# Side-chain changes in a minibinder against a STAS/SEC14 domain protein

A phenylalanine near the end of a target helix, directly beside a second phenylalanine, marks the site this minibinder covers. The target is a STAS/SEC14 domain-containing protein from Mesoflavibacter, and the binder is a helical protein of 81 residues. Every structure and outcome here is computed, and none comes from a binding experiment.

Target sequence: MKVENTNLANQIKDVYVSDSGIFYFLDGIIISEINEGVTYTWDEAQEIIHEALKHYPSGKQICYISNRVNKYSVKPQDWLKFQKGNLKLNGYAIVTEFESSWQSALMEKFFFRFKMERFNDLYEAINWCRLRNQSKYRQFNVG

Starting binder sequence: ESEFGRNYRNKLRDALEEGMSDHELEYFRNFFKSAYEEDPQAKDASAEFLVRLDNYINGGKTKEDAEKLIDAFVDVIEALQ

Here is the predicted structure of the unmutated complex.
């Protein structure tokens, strides 16, 4: 289900449209809807990382949701570059009803450092992100 | 070994212990061949990984071959850093 067809309008703080897709900024959540046929890489993601840094203060707990309404490709190894960057992600949710979209995400699981989960429902992914962001605040991130 | 390498070591170890299907292992093979065959930073480590993946699959998925495969996986990850 596309974000535009949901009841999330009052929770969306900003929308960013790029050549690669549409990006929605919620409180501590980024939702992407990448265009059909795109290969979404670190180079293309840098534009949205800069936009995200304008919305989230340093140290904000953030989850990313890939709402896969279209088929697109990623370079799973590019997740290693996110580890070195300024935008730190708590979790990564993939929303898809297509088994092929989940199978292509299999390799991302091995390169994404933190928790990655699959959902059939965008609202469940959002709830998971909120709980995960809240849980990180209750943990001492450095022992 | 760094905390970074240990994290990725544990990810693959957990997946192998849960049991990766032949289809998942073939996906692994195709990914590493496609992504790193021509990558100057990772091609040597990826080639070793592919050899150990074949050994693991063809050798009956033994624990000894799994540990060698995991070592090679971490080498690829570290080469990409």
């Amino acid at each position: 289900m596309k974000v535009e067809n949901t009841n999330l309008a009052n929770q969306i703080k900003d929308v960013y449209v790029s050549d690669s897709g549409i990006f929605y900024f919620l409180d501590g959540i980024i939702i992407s809807e990448i265009n059909e046929g795109v290969t979404y890489t670190w180079d293309e993601a840098q534009e949205i990382i800069h936009e995200a840094l304008k919305h989230y203060p340093s140290g904000k707990q953030i989850c990313y949701i890939s709402n896969r309404v279209n088929k697109y490709s990623v370079k799973p190894q590019d997740w290693l570059k996110f580890q070195k960057g300024n935008l730190k992600l708590n979790g990564y949710a993939i929303v898809t009803e297509f088994e092929s979209s989940w199978q292509s995400a299999l390799m991302e699981k091995f390169f994404f450092r933190f928790k990655m989960e699959r959902f059939n429902d965008l609202y469940e992914a959002i709830n998971w992100c909120r709980l995960r962001n809240q849980s990180k605040y209750r943990q001492f991130n450095v022992g | 070994e760094s905390e970074f390498g240990r994290n990725y070591r544990n990810k693959l170890r957990d997946a192998l212990e849960e049991g990766m299907s032949d289809h998942e292992l073939e996906y692994f093979r195709n990914f590493f061949k496609s992504a790193y065959e021509e990558d100057p930073q990772a091609k040597d480590a990826s080639a070793e990984f592919l050899v150990r993946l074949d050994n693991y699959i063809n050798g009956g998925k033994t624990k000894e071959d799994a540990e060698k495969l995991i070592d090679a996986f971490v080498d690829v990850i570290e080469a990409l850093q």

In the starting model, binder helices 1, 2 and 4 gather around that pair, target Phe110 and Phe111. They also reach the nearby target Met107 and a second target helix carrying Pro76, Gln77, Leu80 and Gln83. Each design below changes the best design so far and is compared with it.

## 1. p.Tyr8Leu and p.Phe31Ser

Binder Tyr8, in helix 1, lies against target Leu80, Phe110 and Phe111 and hydrogen-bonds to the Phe111 backbone. Binder Phe31, in helix 2, covers target Pro76, Gln77, Met107 and Phe111.

Replacing both is predicted to weaken binding, and no reliable complex emerges. Losing two rings probably removes useful packing, though their shares cannot be separated.

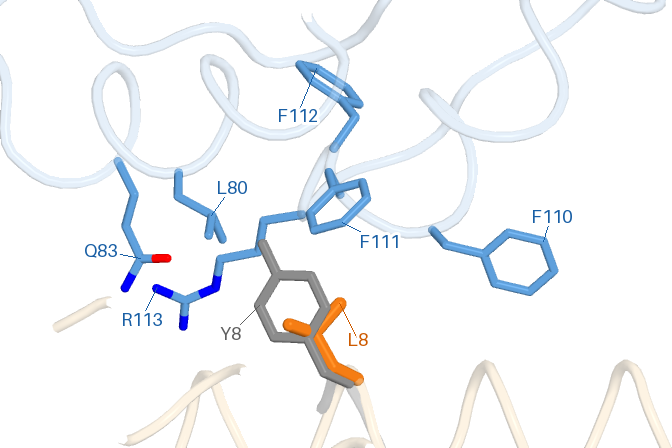
p.Tyr8Leu laid onto the earlier pose, with the old side chain gray, the new one orange and target residues, including Leu80, Phe110 and Phe111, blue. Here and below, any dashes link polar atoms that lie close in one sampled model; the discussion ignores those that don't recur across predictions.

## 2. p.Lys11Glu and p.Ile77Arg

Binder Lys11, in helix 1, hydrogen-bonds to the backbone of target Lys109 and Phe112. Binder Ile77, in helix 4, rests on target Leu80 and Phe111.

This design is inferior by the score, and its placement is uncertain. Either the charge reversal or the new charge on a hydrophobic patch could be responsible.

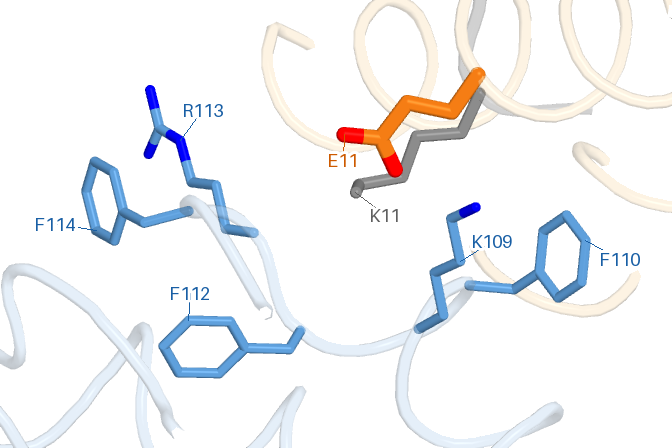
p.Lys11Glu laid onto the earlier pose, beside target Lys109, Phe112 and Arg113.

## 3. p.Tyr27Leu and p.Phe73Tyr

Binder Tyr27, in helix 2, only grazes target Leu106, while binder Phe73, in helix 4, sits against target Phe110.

The pair is predicted to strengthen binding, and both changes are carried forward. Leu27 lightly touches target Met107. Tyr73 keeps the ring contact and adds a hydrogen bond to the target Phe110 backbone, a plausible source of the gain, although neither change is tested alone. Elsewhere, binder Tyr8 gains a bond to the target Arg113 backbone and binder Gln81 one to target Gln83, while binder Phe32 leaves target Met107.

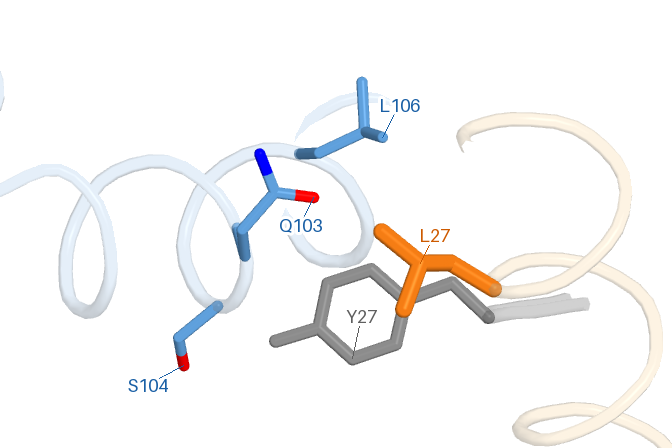
p.Tyr27Leu with target Gln103, Ser104 and Leu106.

## 4. p.Tyr8Gln and p.Leu80Tyr

Binder Tyr8 now contacts target Leu80 and the stretch from Phe110 to Arg113. The binder's own Leu80, in helix 4, meets target Leu80.

By the score, the result is inferior. Gln8 bonds to the target Phe110 backbone, and Tyr80 touches target Leu80 and Lys81. The binder shifts, gaining contacts along helix 2 but losing the hold of its Tyr73 on target Phe110. Glutamine may be a poor substitute for a broad ring, or the bulkier Tyr80 may displace the binder.

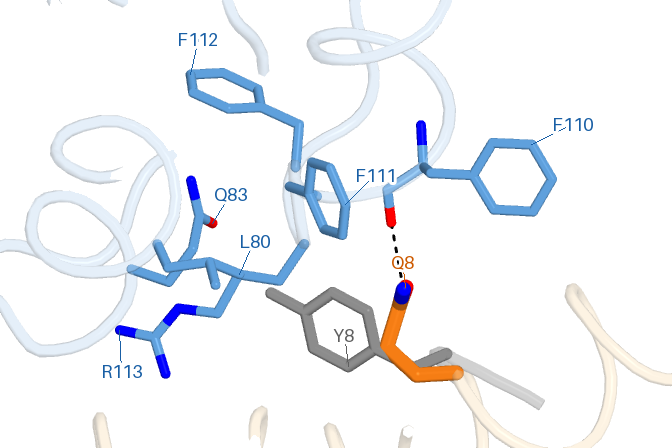
p.Tyr8Gln with target Leu80, Gln83 and Phe110 to Arg113.

## 5. p.Lys11Asp

In the best design so far, binder Lys11 hydrogen-bonds to the backbone of target Lys109, Phe112 and Phe114.

Aspartate is predicted to weaken binding. It rests against target Arg113 but makes none of those bonds, and binder Tyr8 loses its bond to the Arg113 backbone. Lysine's amino group likely suits the carbonyl oxygens exposed where the target helix ends, to which a carboxylate cannot donate hydrogen bonds.

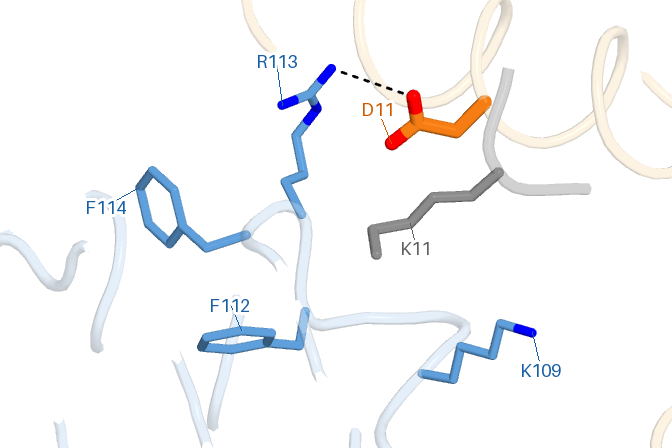
p.Lys11Asp with target Lys109, Phe112, Arg113 and Phe114.

## 6. p.Lys11Trp and p.Phe32Ile

Binder Lys11 holds the backbone at the end of the target helix, and binder Phe32, in helix 2, leans on target Phe111.

The design is far inferior by the score, with no dependable binding mode. An indole probably cannot reproduce lysine's bonds, though the smaller side chain at position 32 may also contribute.

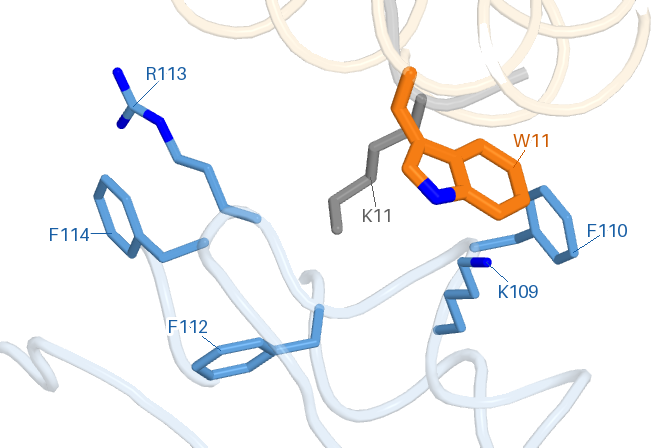
p.Lys11Trp laid onto the earlier pose, near target Lys109, Phe110 and Phe112.

## 7. p.Phe31Trp

Binder Phe31 bridges two target helices, with Pro76 and Gln77 on one side and Met107 and Phe111 on the other.

Enlarging the ring is predicted to weaken binding greatly, and the binder cannot be placed with confidence. Since tryptophan is also aromatic, the likely problem is its size or shape.

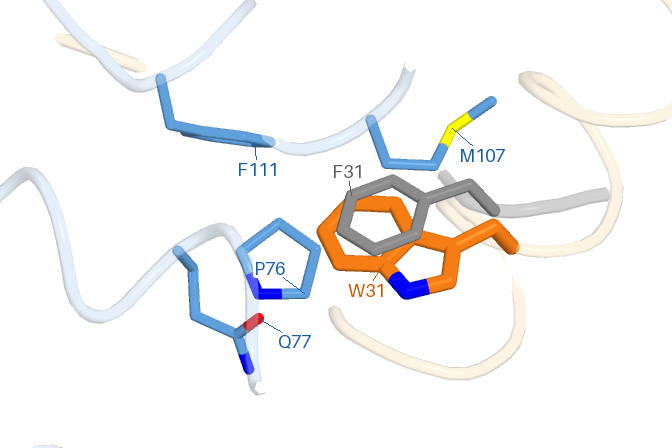
p.Phe31Trp with target Pro76, Gln77, Met107 and Phe111.

## 8. p.Phe31Ala

The same binder ring, lying against target Pro76, Gln77, Met107 and Phe111, is cut back to a methyl group.

This change is far inferior by the score and yields no trustworthy pose. Alanine presumably leaves the space unfilled. Together with the tryptophan result, this suggests that the patch needs closely matched volume.

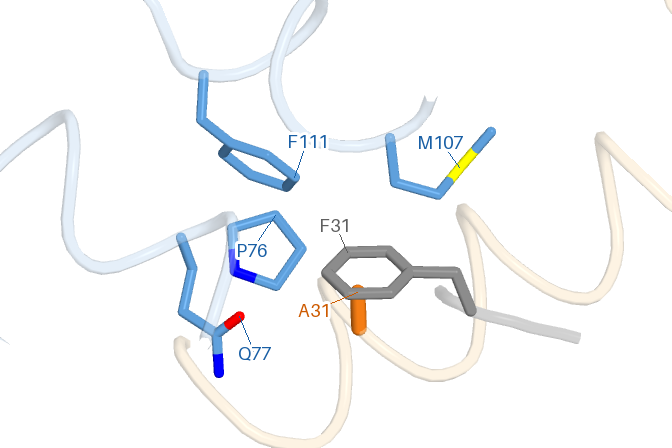
p.Phe31Ala with target Pro76, Gln77, Met107 and Phe111.

## 9. p.Lys11Ile

Binder Lys11, bonded to the backbone of target Lys109, Phe112 and Phe114, gives way to a branched hydrocarbon.

Binding is predicted to weaken sharply, and the modelled complex is unreliable. With no other change present, the result suggests that hydrophobic character cannot replace lysine's reach and charged tip.

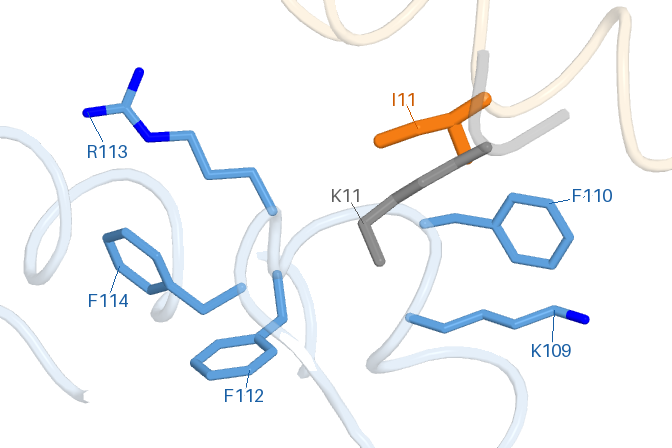
p.Lys11Ile with target Lys109, Phe110 and Phe112 to Phe114.

## 10. p.Tyr8Arg and p.Phe28Val

Binder Tyr8 lies along target Phe110 to Arg113, and binder Phe28, in helix 2, presses on target Met107 and Phe110.

The score places this design far below the best design so far. No convincing pose shows why, but both changes remove rings from around target Phe110, and arginine may also be repelled by target Arg113.

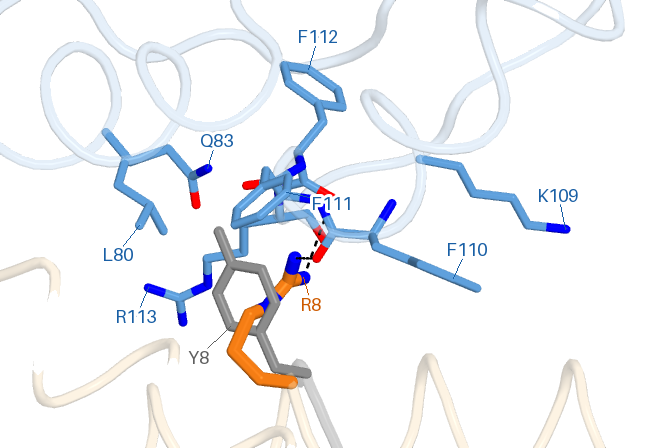
p.Tyr8Arg with target Leu80, Gln83 and Lys109 to Arg113.

## 11. p.Lys11Trp and p.Phe28Leu

Binder Lys11 supplies hydrogen bonds to the target backbone on either side of Phe110, while binder Phe28 covers that ring and target Met107.

The changes are predicted to weaken binding greatly, leaving the binder's position unresolved. Tryptophan at position 11 is shared with design 6, which makes it a suspect without clearing Leu28.

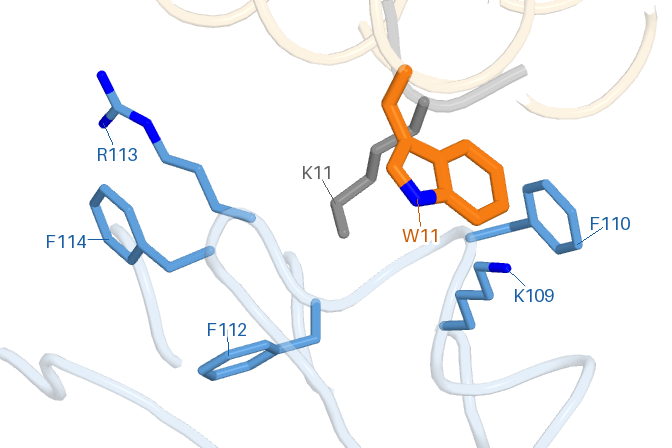
p.Lys11Trp laid onto the earlier pose, with target Lys109, Phe110 and Phe112 to Phe114.

## 12. p.Glu24Leu

Binder Glu24, early in helix 2, lies against target Leu106.

Leucine is superior by the score and is carried forward. It only brushes Leu106, and binder Phe32 loses its contact with target Phe111, so the contacts do not explain the gain. Removing a charge beside a hydrophobic residue may help, as may leucine's preference for helices.

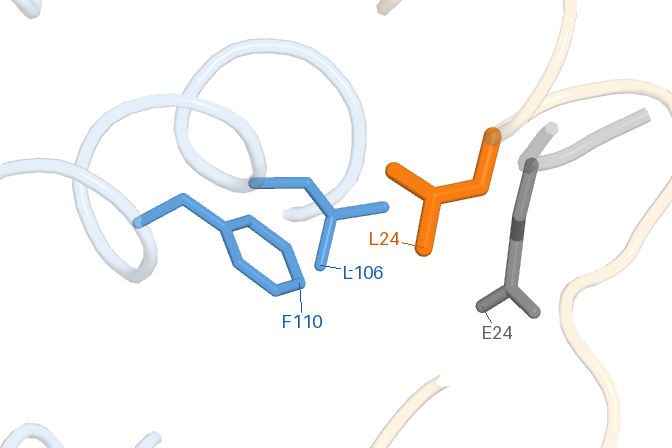
p.Glu24Leu with target Leu106 and Phe110.

## 13. p.Phe4Ile and p.Phe28Leu

Binder Phe4, in helix 1, touches target Gln83, and binder Phe28 meets target Met107 and Phe110.

A large weakening of binding is predicted. Ile4 just reaches target Arg113, Leu28 keeps the old ring's partners, and binder Met20 gains contact with target Phe110. These modest differences hardly account for the drop, though leucine may fit the same neighbours less closely than a flat ring does.

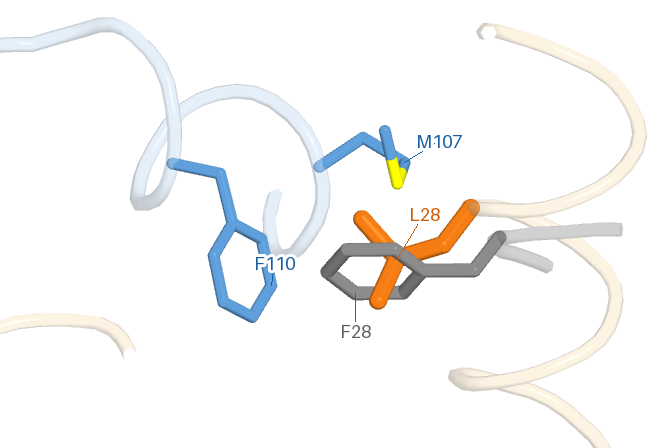
p.Phe28Leu with target Met107 and Phe110.

## 14. p.Phe4Glu and p.His23Glu

Binder Phe4 rests on target Gln83, while binder His23, in helix 2, skims target Gln103.

Predicted binding is essentially unchanged, and neither change is kept. Glu4 grazes target Arg113, Glu23 grazes target Gln103, and binder Lys11 loses its contact with Arg113. Both changed positions appear peripheral. That points toward Leu28 as the costlier change in design 13, without proving it.

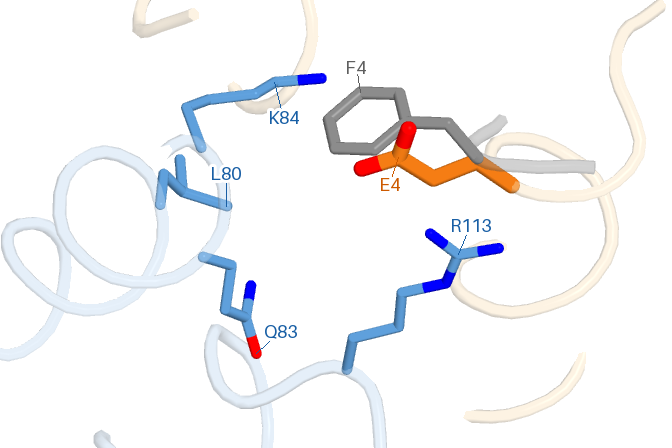
p.Phe4Glu with target Leu80, Gln83, Lys84 and Arg113.

## 15. p.Glu3Tyr and p.Lys11Tyr

Binder Glu3, in helix 1, makes marginal contact with target Arg113. Binder Lys11 lies against that arginine and bonds to the backbone of target Lys109 and Phe112.

This design is far inferior by the score and has no well-defined pose. The result fits a need for lysine at position 11, although the effect of Tyr3 is not isolated.

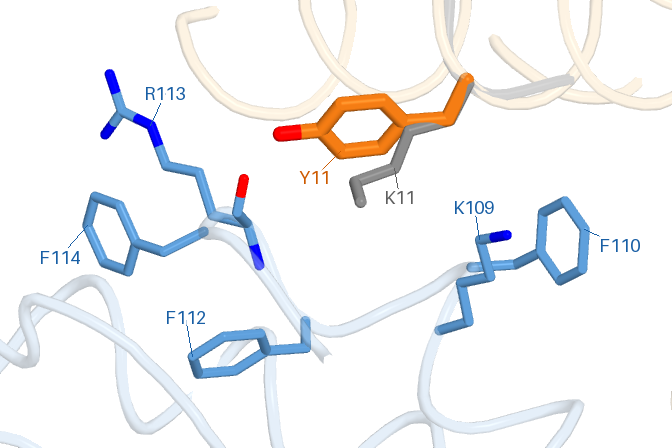
p.Lys11Tyr laid onto the earlier pose, beside target Lys109, Phe112 and Arg113.

## 16. p.Tyr73Asn and p.Ile77Lys

In helix 4, binder Tyr73 contacts target Phe110 and bonds to its backbone, while binder Ile77 covers target Leu80 and Phe111.

Together the changes are predicted to weaken binding severely, and no reliable arrangement is found. Asparagine is probably too short to do tyrosine's job, and lysine would put a charge on a nonpolar surface.

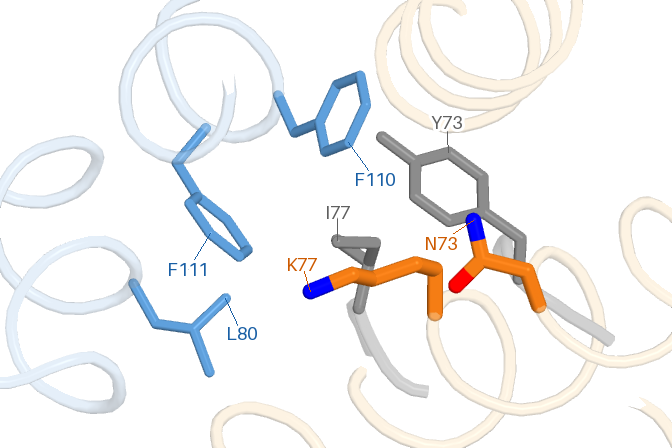
p.Ile77Lys and p.Tyr73Asn with target Leu80, Phe110 and Phe111.

## 17. p.Phe31Thr

Binder Phe31 still spans target Pro76, Gln77, Met107 and Phe111.

Threonine is far inferior by the score. It touches target Gln77 and Phe111 but no longer reaches Pro76 or Met107, although binder Phe32 regains contact with Phe111. As with alanine, the small side chain alone seems to leave the patch underfilled.

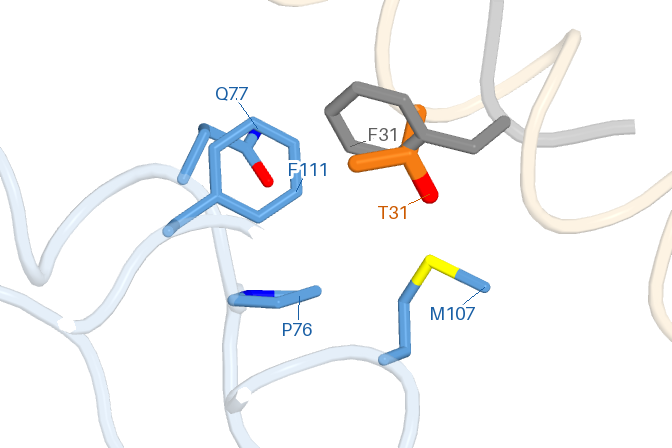
p.Phe31Thr with target Pro76, Gln77, Met107 and Phe111.

## 18. p.Glu3Gln and p.Tyr73Met

Binder Glu3 sits at the fringe near target Arg113, and binder Tyr73 engages target Phe110 through packing and a hydrogen bond.

The pair is predicted to weaken binding greatly, with no credible pose. Methionine has neither ring nor hydroxyl, making it the likelier cause, though the changes are not separated.

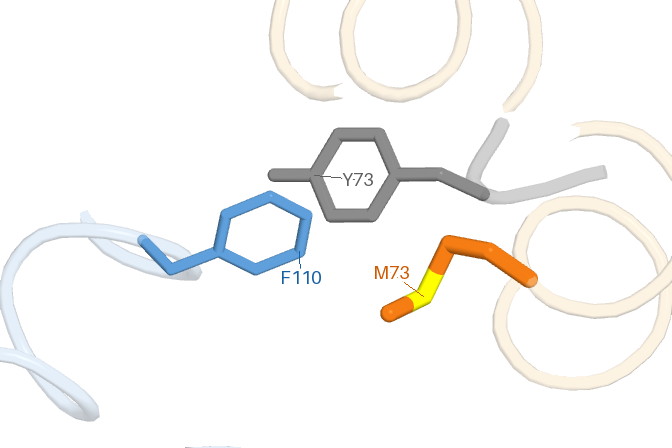
p.Tyr73Met with target Phe110.

## 19. p.Phe31Thr and p.Ala35Ile

Binder Phe31 contacts target Pro76, Gln77, Met107 and Phe111. Binder Ala35, one turn further along helix 2, has no consistent contact with the target.

This design is far superior by the score, and both changes are kept. Thr31 now touches target Pro76, Met107 and Phe111, while Ile35 covers target Gln77 and Phe111. Along the same helix, binder Phe32 meets target Phe111, binder Ser34 hydrogen-bonds to target Gln77, and binder Glu38 forms a salt bridge with target Lys75. In exchange, binder Phe4 leaves target Gln83, and binder Tyr8 gives up target Leu80 and its bond to the Phe111 backbone.

Only Ile35 distinguishes this design from design 17, so it accounts for the reversal when threonine is present. The two branched residues probably share the surface that one ring covered, letting more of helix 2 engage. Whether Ile35 would help beside Phe31 is untested.

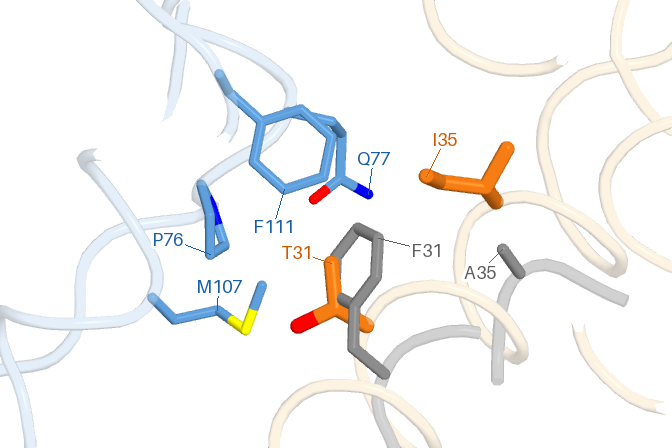
p.Phe31Thr and p.Ala35Ile with target Pro76, Gln77, Met107 and Phe111.

## The best design overall

Design 19 is the best of the series and is predicted to bind far more strongly than the start. It carries p.Glu24Leu, p.Tyr27Leu, p.Phe31Thr, p.Ala35Ile and p.Phe73Tyr, and its interface is modelled with confidence.

Final binder sequence: ESEFGRNYRNKLRDALEEGMSDHLLELFRNTFKSIYEEDPQAKDASAEFLVRLDNYINGGKTKEDAEKLIDAYVDVIEALQ

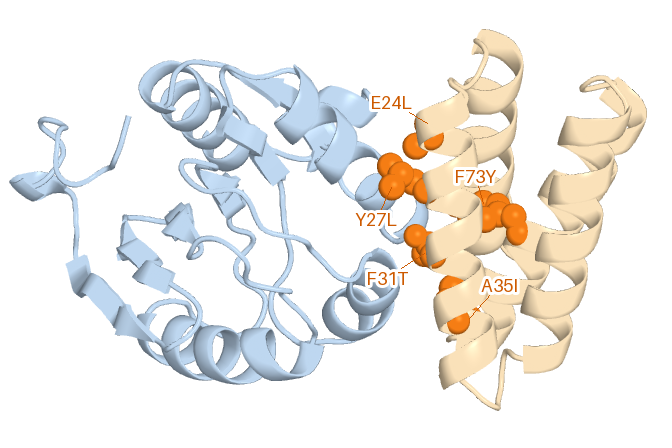
The whole final complex, with the target pale blue, the binder pale orange and the side chains that differ from the start as orange spheres.

## What this target wants from a binder

The predictions favor a hydrophobic enclosure around target Phe110 and Phe111, with aromatic rings at binder positions 8, 28 and 73 and a nonpolar residue such as isoleucine at 77. They also favor hydrogen-bond donors for the target backbone where its helix ends, supplied by binder Lys11 and Tyr73. The case for lysine includes single changes, whereas the other preferences rest on paired ones.

Against target Pro76, Gln77, Met107 and Phe111, the best-ranked arrangement is binder Thr31 together with Ile35, so these positions are best considered as a unit. In that arrangement binder Ser34 and Glu38 add polar contacts to target Gln77 and Lys75. At the binder's edge, leucine is preferred to glutamate at position 24, and positions 4 and 23 appear tolerant.

The predictions argue against replacing binder Lys11, stripping rings from around target Phe110, or placing a positive charge at binder position 77. At binder position 31, they disfavor both tryptophan and a small residue without added bulk at position 35.